Residue replacements in a minibinder against the acyltransferase YncA

The binder covers a patch of helix, strand and loop on L-amino acid N-acyltransferase YncA from Halogranum amylolyticum, where hydrophobic side chains lie among charged ones. All structures here are computed, and every verdict on binding rests on prediction rather than measurement.

The target sequence is MSASTVCTPVDDGIRPGSGLSPADRSQATGEAGEQVSILPLTDDDVGSLVSMYRDYAPEDRSMGLPPVDEREIRAWVGRLHERGTGFVAWLGDDIVAHAGFVPRKGDDAEFFIYVHRRAQGRGLGTELTRHVCREAAAGLDALVLYVARDNDAALAVFRKAGFTVTDRQPLDFEMYLSLTPMASPESSPASIRS

The 84-residue starting design is MLTKEQKEYVKKVQKETDKIIKELGLKVPKGVEIYPTFIDDKLVLKMKLLEDNEQPSWIKANRILVKIKEELKEKYGIDVYLAN

This is the structural model for those sequences.
């Protein structure tokens, strides 16, 4: 059983982040006719987020996260909200995904993503990952994540988003993504000759 | 302040926790120490942060806590609470 801590299986073709975003998150993506809205987590949404985690399939948990007990879920959600920046995906009146980042010392943060099973297999994990990466790039230099070794779908999503494996641990991989846009023309004023 | 009996039980749980970490190859994040103790007569598994060190991979550390909690229950019948 996998239930990757960082990501539940998702797959999709991904184009590189360009800063050109269909940033109209109030609008649906227009895919498949079913609308999913990605919005920042607010205090008012915590109850709905807790409800999503209470219904999270046990086999989708990765090394025990998200927690099972409601009191622990509330505490964990509260700490994520307090310590980091979070986004939720709404399908109708239900939250079906939660992702974001928690700063580490320095210029990076730890990425997380959880997609409820009923919303898996639709590209939501990919879209939400890209959204979080764009938001993180505004203030962070990098993201780090940990994903179970047997979660091939999540690995594929993260590789397409640009994450690379930086450490192979017994139960999971550590992956890293640089968020600094190094294609700046400034850095190669002489590139014209060469 | 732990009682004598609580201190002895903590030592037992610490031993089993260390075994779980080693046997599963859990990579506890830099700047984090994991240990059992009692809070209000409940056995709790805690994470201790090194205050003037690097900010840890906090989500990863919490994952490890929950994994240890599950293994303590499964292998040794030991129930712990998480207090982090």
């Amino acid at each position: 059983m996998s239930a990757s801590t960082v990501c539940t299986p998702v797959d999709d073709g991904i184009r590189p982040g360009s800063g050109l975003s269909p940033a109209d998150r109030s609008q649906a993506t227009g895919e498949a006719g079913e609308q999913v809205s990605i919005l920042p987590l607010t205090d008012d949404d915590v109850g709905s987020l807790v409800s999503m985690y209470r219904d999270y399939a046990p086999e989708d948990r990765s090394m025990g996260l998200p927690p099972v007990d409601e009191r622990e879920i509330r505490a964990w959600v509260g700490r994520l909200h307090e310590r980091g920046t979070g986004f939720v995906a709404w399908l109708g009146d239900d939250i079906v995904a939660h992702a974001g980042f928690v700063p580490r010392k320095g210029d990076d943060a730890e990425f997380f993503i959880y997609v409820h099973r009923r919303a898996q297999g639709r590209g939501l994990g990919t879209e939400l990952t890209r959204h979080v990466c764009r938001e993180a790039a505004a203030g962070l230099d990098a993201l780090v994540l940990y994903v179970a070794r047997d979660n091939d779908a999540a690995l594929a999503v993260f590789r397409k988003a640009g994450f690379t494996v930086t450490d192979r641990q017994p139960l999971d991989f550590e992956m890293y993504l640089s968020l600094t846009p190094m294609a700046s023309p400034e850095s190669s004023p002489a590139s014209i000759r060469s | 302040m732990l009682t004598k009996e609580q201190k002895e039980y903590v030592k037992k749980v610490q031993k089993e926790t260390d075994k779980i970490i080693k046997e599963l190859g859990l990579k506890v994040p830099k700047g984090v120490e994991i240990y059992p103790t009692f809070i209000d007569d409940k056995l709790v598994l805690k994470m201790k942060l090194l205050e003037d060190n690097e900010q840890p991979s906090w989500i990863k550390a919490n994952r490890i806590l929950v994994k240890i909690k599950e293994e303590l229950k499964e292998k040794y019948g030991i129930d712990v609470y998480l207090a982090n």

The first design combines S57→A and I59→V in the binder and is a far poorer predicted binder than the start. Originally, S57 hydrogen-bonds to target R104 and Y146, while I59, in the binder's second helix, rests against target L80, V102, E110 and F112. Alanine lacks the hydroxyl and valine is shorter. No reliable pose emerges, and the two effects cannot be separated.

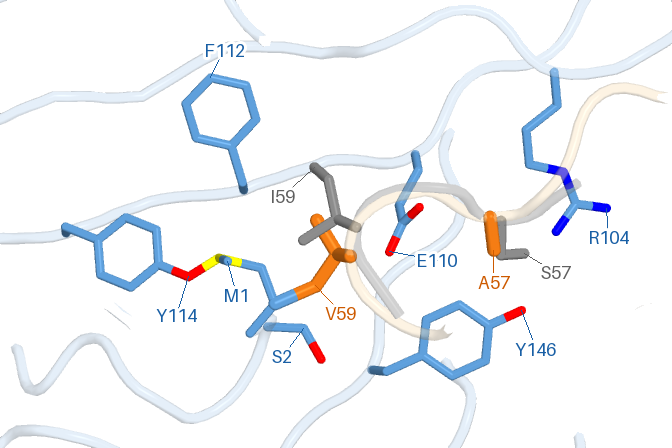
S57→A and I59→V near target R104, E110, F112 and Y146, with old side chains gray, new ones orange and target residues blue. Only one of the repeated predictions is pictured each time, with dashes for its possible hydrogen bonds; the discussion ignores those that don't recur across predictions.

With L26→A, K27→F and K60→N, predicted affinity decreases sharply. The binder's loop residues L26 and K27 lie against target L171 and Q169, and its K60 forms a salt bridge with target D172 that neutral asparagine cannot make. The complex is too uncertain to show which change matters.

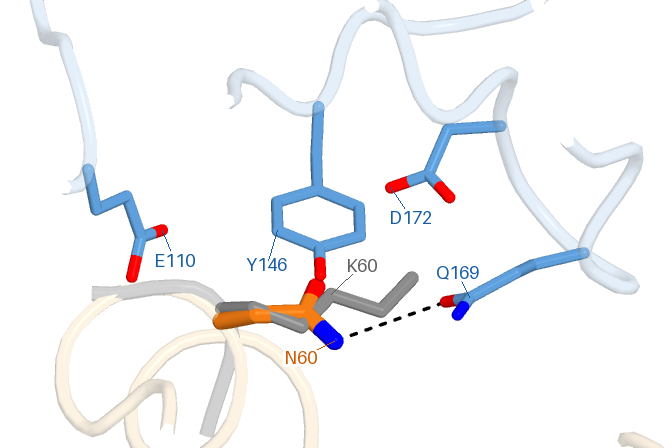
K60→N with target E110, Y146, Q169 and D172.

L26→S alone comes out far behind in the prediction, without a dependable pose. Small, polar serine cannot reproduce leucine's packing against target L171. This loop position probably needs hydrophobic bulk, which alanine also lacks.

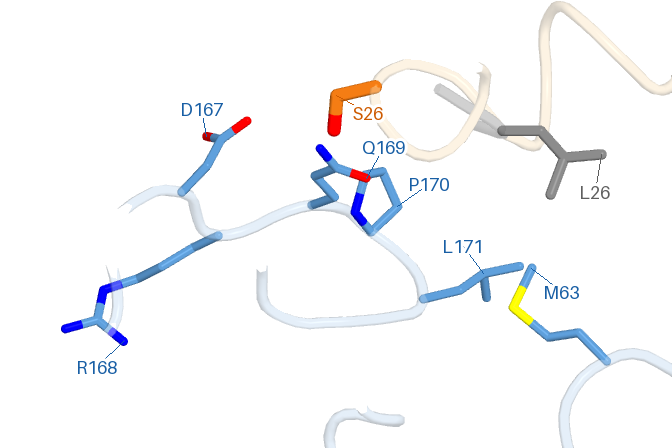
L26→S, overlaid on the earlier pose, near target Q169, P170 and L171.

K60→H is predicted to bind better and becomes the best design so far. Histidine keeps the backbone hydrogen bond to target E110, the hydrogen bond to Q169 and the packing on Y146, but leans on D172 without a salt bridge. Binder R63 also loses its hydrogen bond to the target Y146 backbone. The ring may fit well here, and the lysine's charge appears dispensable.

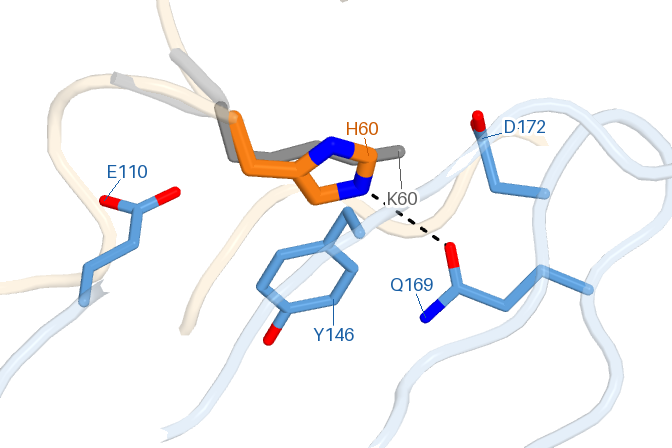
K60→H with target E110, Y146, Q169 and D172.

I64→S, in the second helix, gives a far poorer predicted binder. Either residue only grazes target M63. Elsewhere, binder R63 regains its bond to Y146, while binder I59 and H60 lose their packing on target W76 and D172. Isoleucine may support the helix from within the binder.

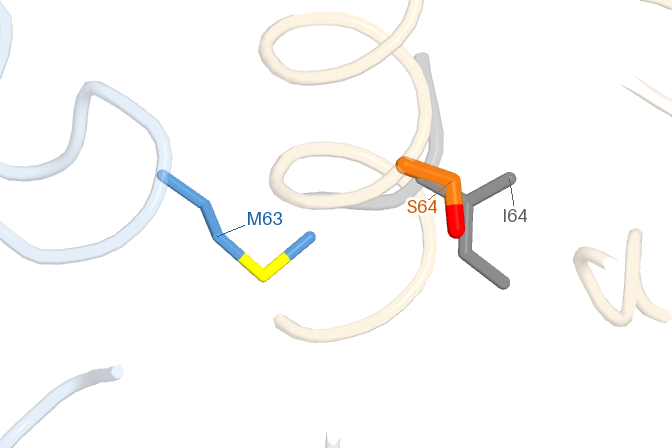
I64→S beside target M63.

Predicted affinity decreases with L24→S, in the first helix. Leucine only brushes target P170, and serine only brushes L171, so the contacts offer little explanation.

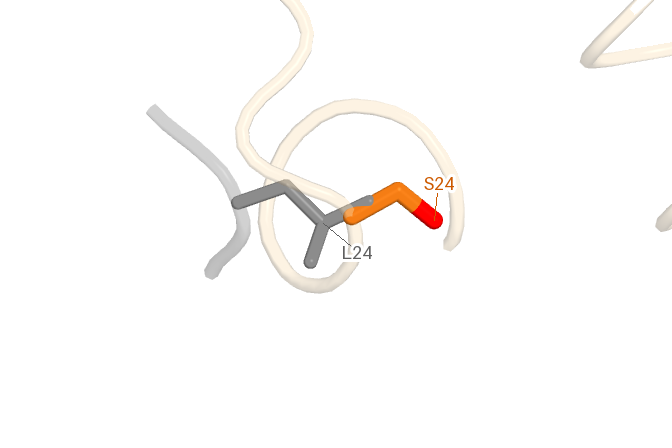
L24→S in the binder, with no target residue near enough to draw.

The pair L24→M and N84→V is predicted to bind far worse. Methionine stays at the fringe of target P170 and L171. At the binder's C-terminus, a backbone hydrogen bond to target R79 gives way to valine packing on A75. Binder Q55 and S57 also lose contacts with target R104 and K105, which may account for the decline, though neither replacement is tested alone.

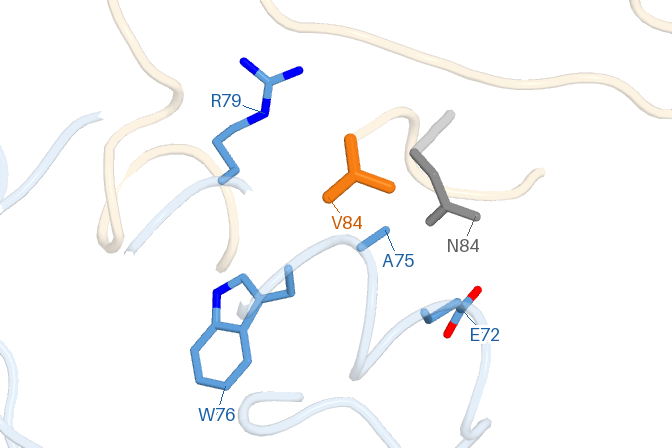
N84→V with target E72, A75, W76 and R79.

K67→T, in the second helix, comes out behind in the prediction. Lysine's long hydrocarbon stem lies against target M63 and L171, whereas short threonine offers a hydrogen bond to the M63 backbone. Binder N84 also loses its bond to target R79. Reach seems to be worth more here than the polar contact.

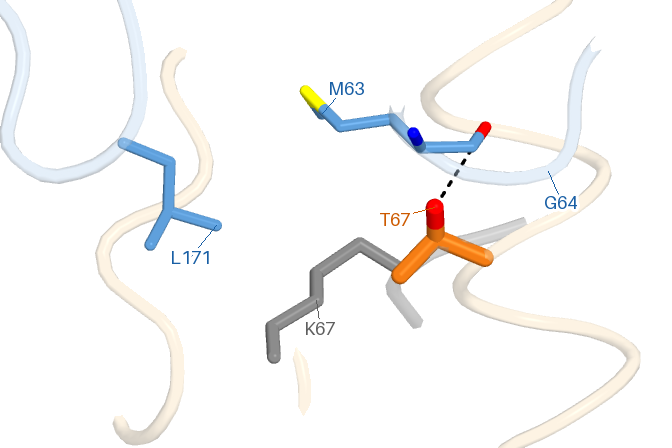
K67→T with target M63, G64 and L171.

A design carrying K27→L, E54→P and I59→T is a much poorer predicted binder and has no trustworthy pose. Leucine cannot keep the salt bridge from binder K27 to target D167, proline constrains a loop position with no steady target contact, and threonine brings a hydroxyl to the hydrophobic patch of target W76, L80, V102 and F112. Any of these could contribute.

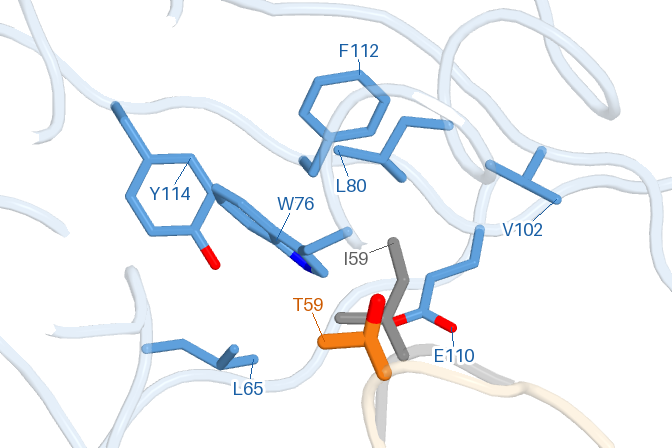
I59→T among target W76, L80, V102, E110 and F112.

R63→L, in the second helix, is predicted to bind worse. Leucine still rests on target M63 and L65 but forfeits arginine's hydrogen bond to S62 and salt bridge with D172. Binder H60 now hydrogen-bonds to D172, apparently without making up the loss.

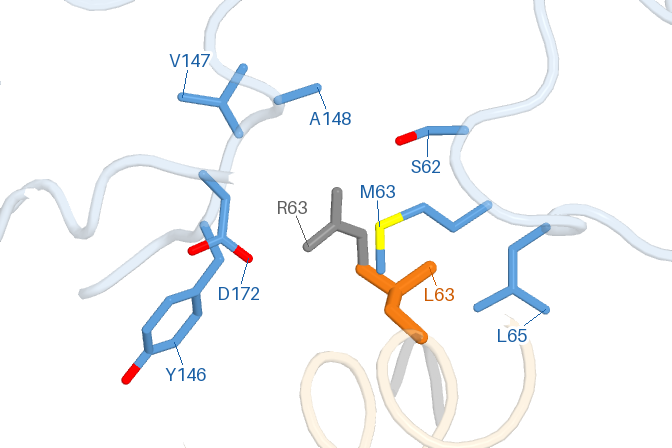
R63→L with target S62, M63, L65 and D172.

With L50→K, predicted affinity increases, making this the best design so far. Neither residue at this loop position has a lasting contact with the target, so the contacts leave the gain unexplained.

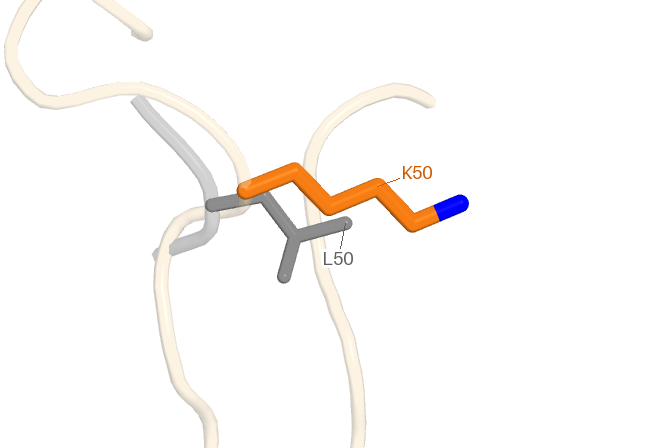
L50→K in the binder, with no target residue near enough to draw.

Together, I59→V, N62→D and V66→F come out ahead in the prediction, and all are carried forward. Within the second helix, valine keeps target V102 and E110 but gives up W76, L80 and F112. Aspartate stays against target W76 and adds a salt bridge with R79. Phenylalanine leaves target M63 and spreads across G64, L65, P67 and E72. The charge pair and broader packing plausibly help, but neither is isolated. Valine is tolerated in this setting, which casts some suspicion on S57→A in the first design.

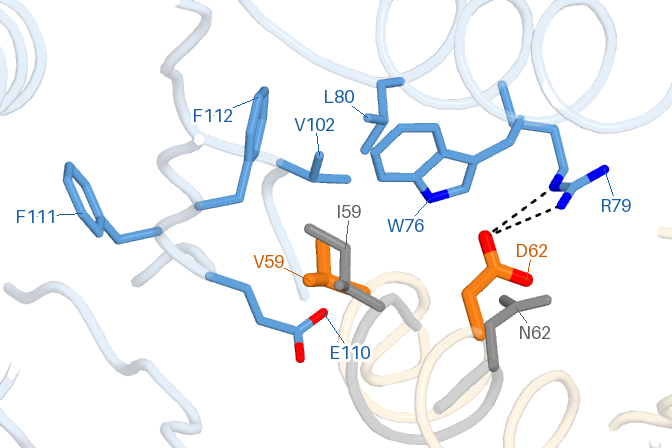
I59→V and N62→D with target W76, R79, L80, V102, E110 and F112.

D79→E leaves predicted affinity about the same and is not kept. Both residues are acidic, and neither engages the target steadily from this binder loop.

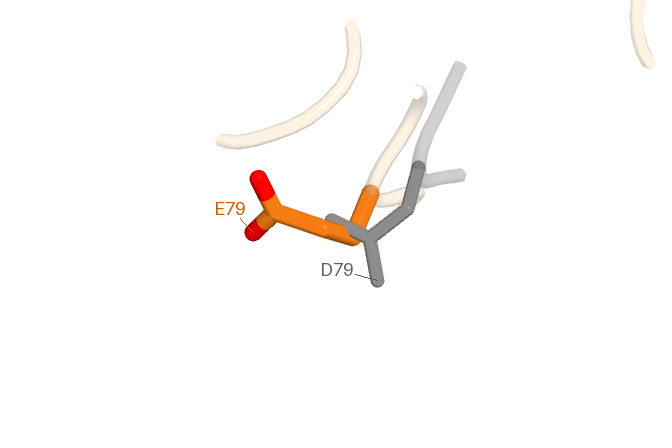
D79→E in the binder, with no target residue near enough to draw.

T17→A with L82→A gives a better predicted binder, now the best design so far. Position 17, in the first helix, has no steady target contact before or after. Near the binder's C-terminus, A82 gains a backbone hydrogen bond to target E72, perhaps because a smaller side chain lets the chain approach. Binder V59 and K67 also regain packing on target F112 and L171, although binder H60 and E70 lose polar contacts. The credit belongs to the pair.

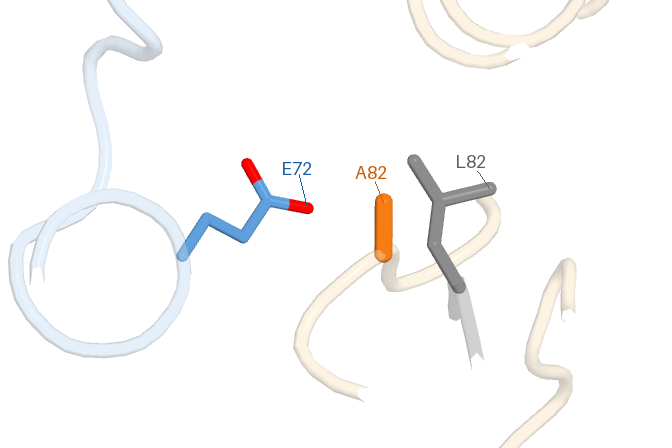
L82→A beside target E72.

The combination K50→G, H60→K and D62→N comes out roughly level in the prediction and is not adopted. Position 50 remains out of contact, and lysine at 60 hydrogen-bonds to target Q169. Asparagine loses the salt bridge with target R79, and binder K27 loses its own with D167, while binder W58 gains packing on target R79 and L80. Gains and losses may cancel, so neither H60 nor D62 appears indispensable.

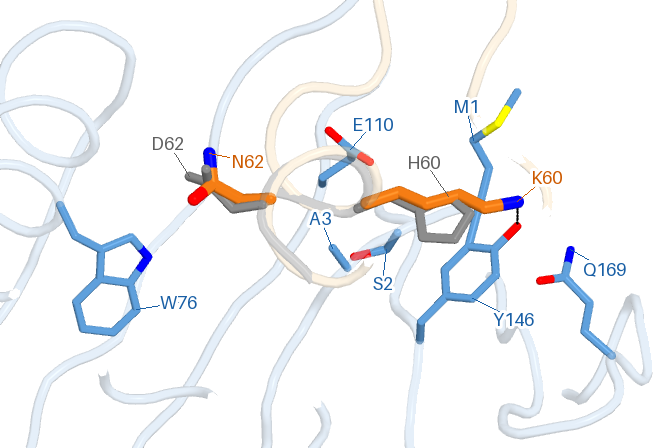
H60→K and D62→N with target W76, E110, Y146 and Q169.

The best design overall carries T17→A, L50→K, I59→V, K60→H, N62→D, V66→F and L82→A. It has a confidently modelled interface and is predicted to bind far better than the start.

Its sequence is MLTKEQKEYVKKVQKEADKIIKELGLKVPKGVEIYPTFIDDKLVLKMKLKEDNEQPSWVHADRILFKIKEELKEKYGIDVYAAN

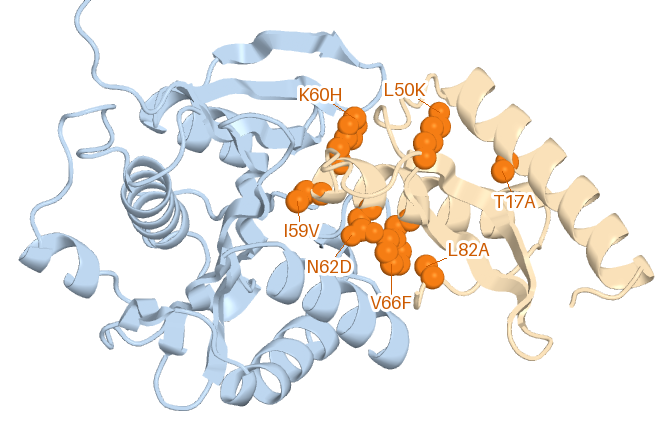
The final complex, with the target pale blue, the binder pale orange and side chains that differ from the start as orange spheres.

For this target, the predictions favor a helix whose backbone at binder positions 58 to 60 hydrogen-bonds to target E110, with a hydrophobic residue at 59 against V102 and F112 and histidine or lysine at 60 against Y146. They favor arginine at 63 to pair with target D172, and a long side chain at 67 to reach M63 and L171. Aspartate at 62 facing target R79, phenylalanine at 66 over G64 to P67, and alanine at 82 beside E72 are favored only as parts of combinations. The best design also retains binder S57 and K27, partners of target R104 and D167. The changes to avoid, by prediction, are leucine at 63, threonine at 67, and serine in place of the binder's hydrophobic L24, L26 or I64, even where these scarcely meet the target.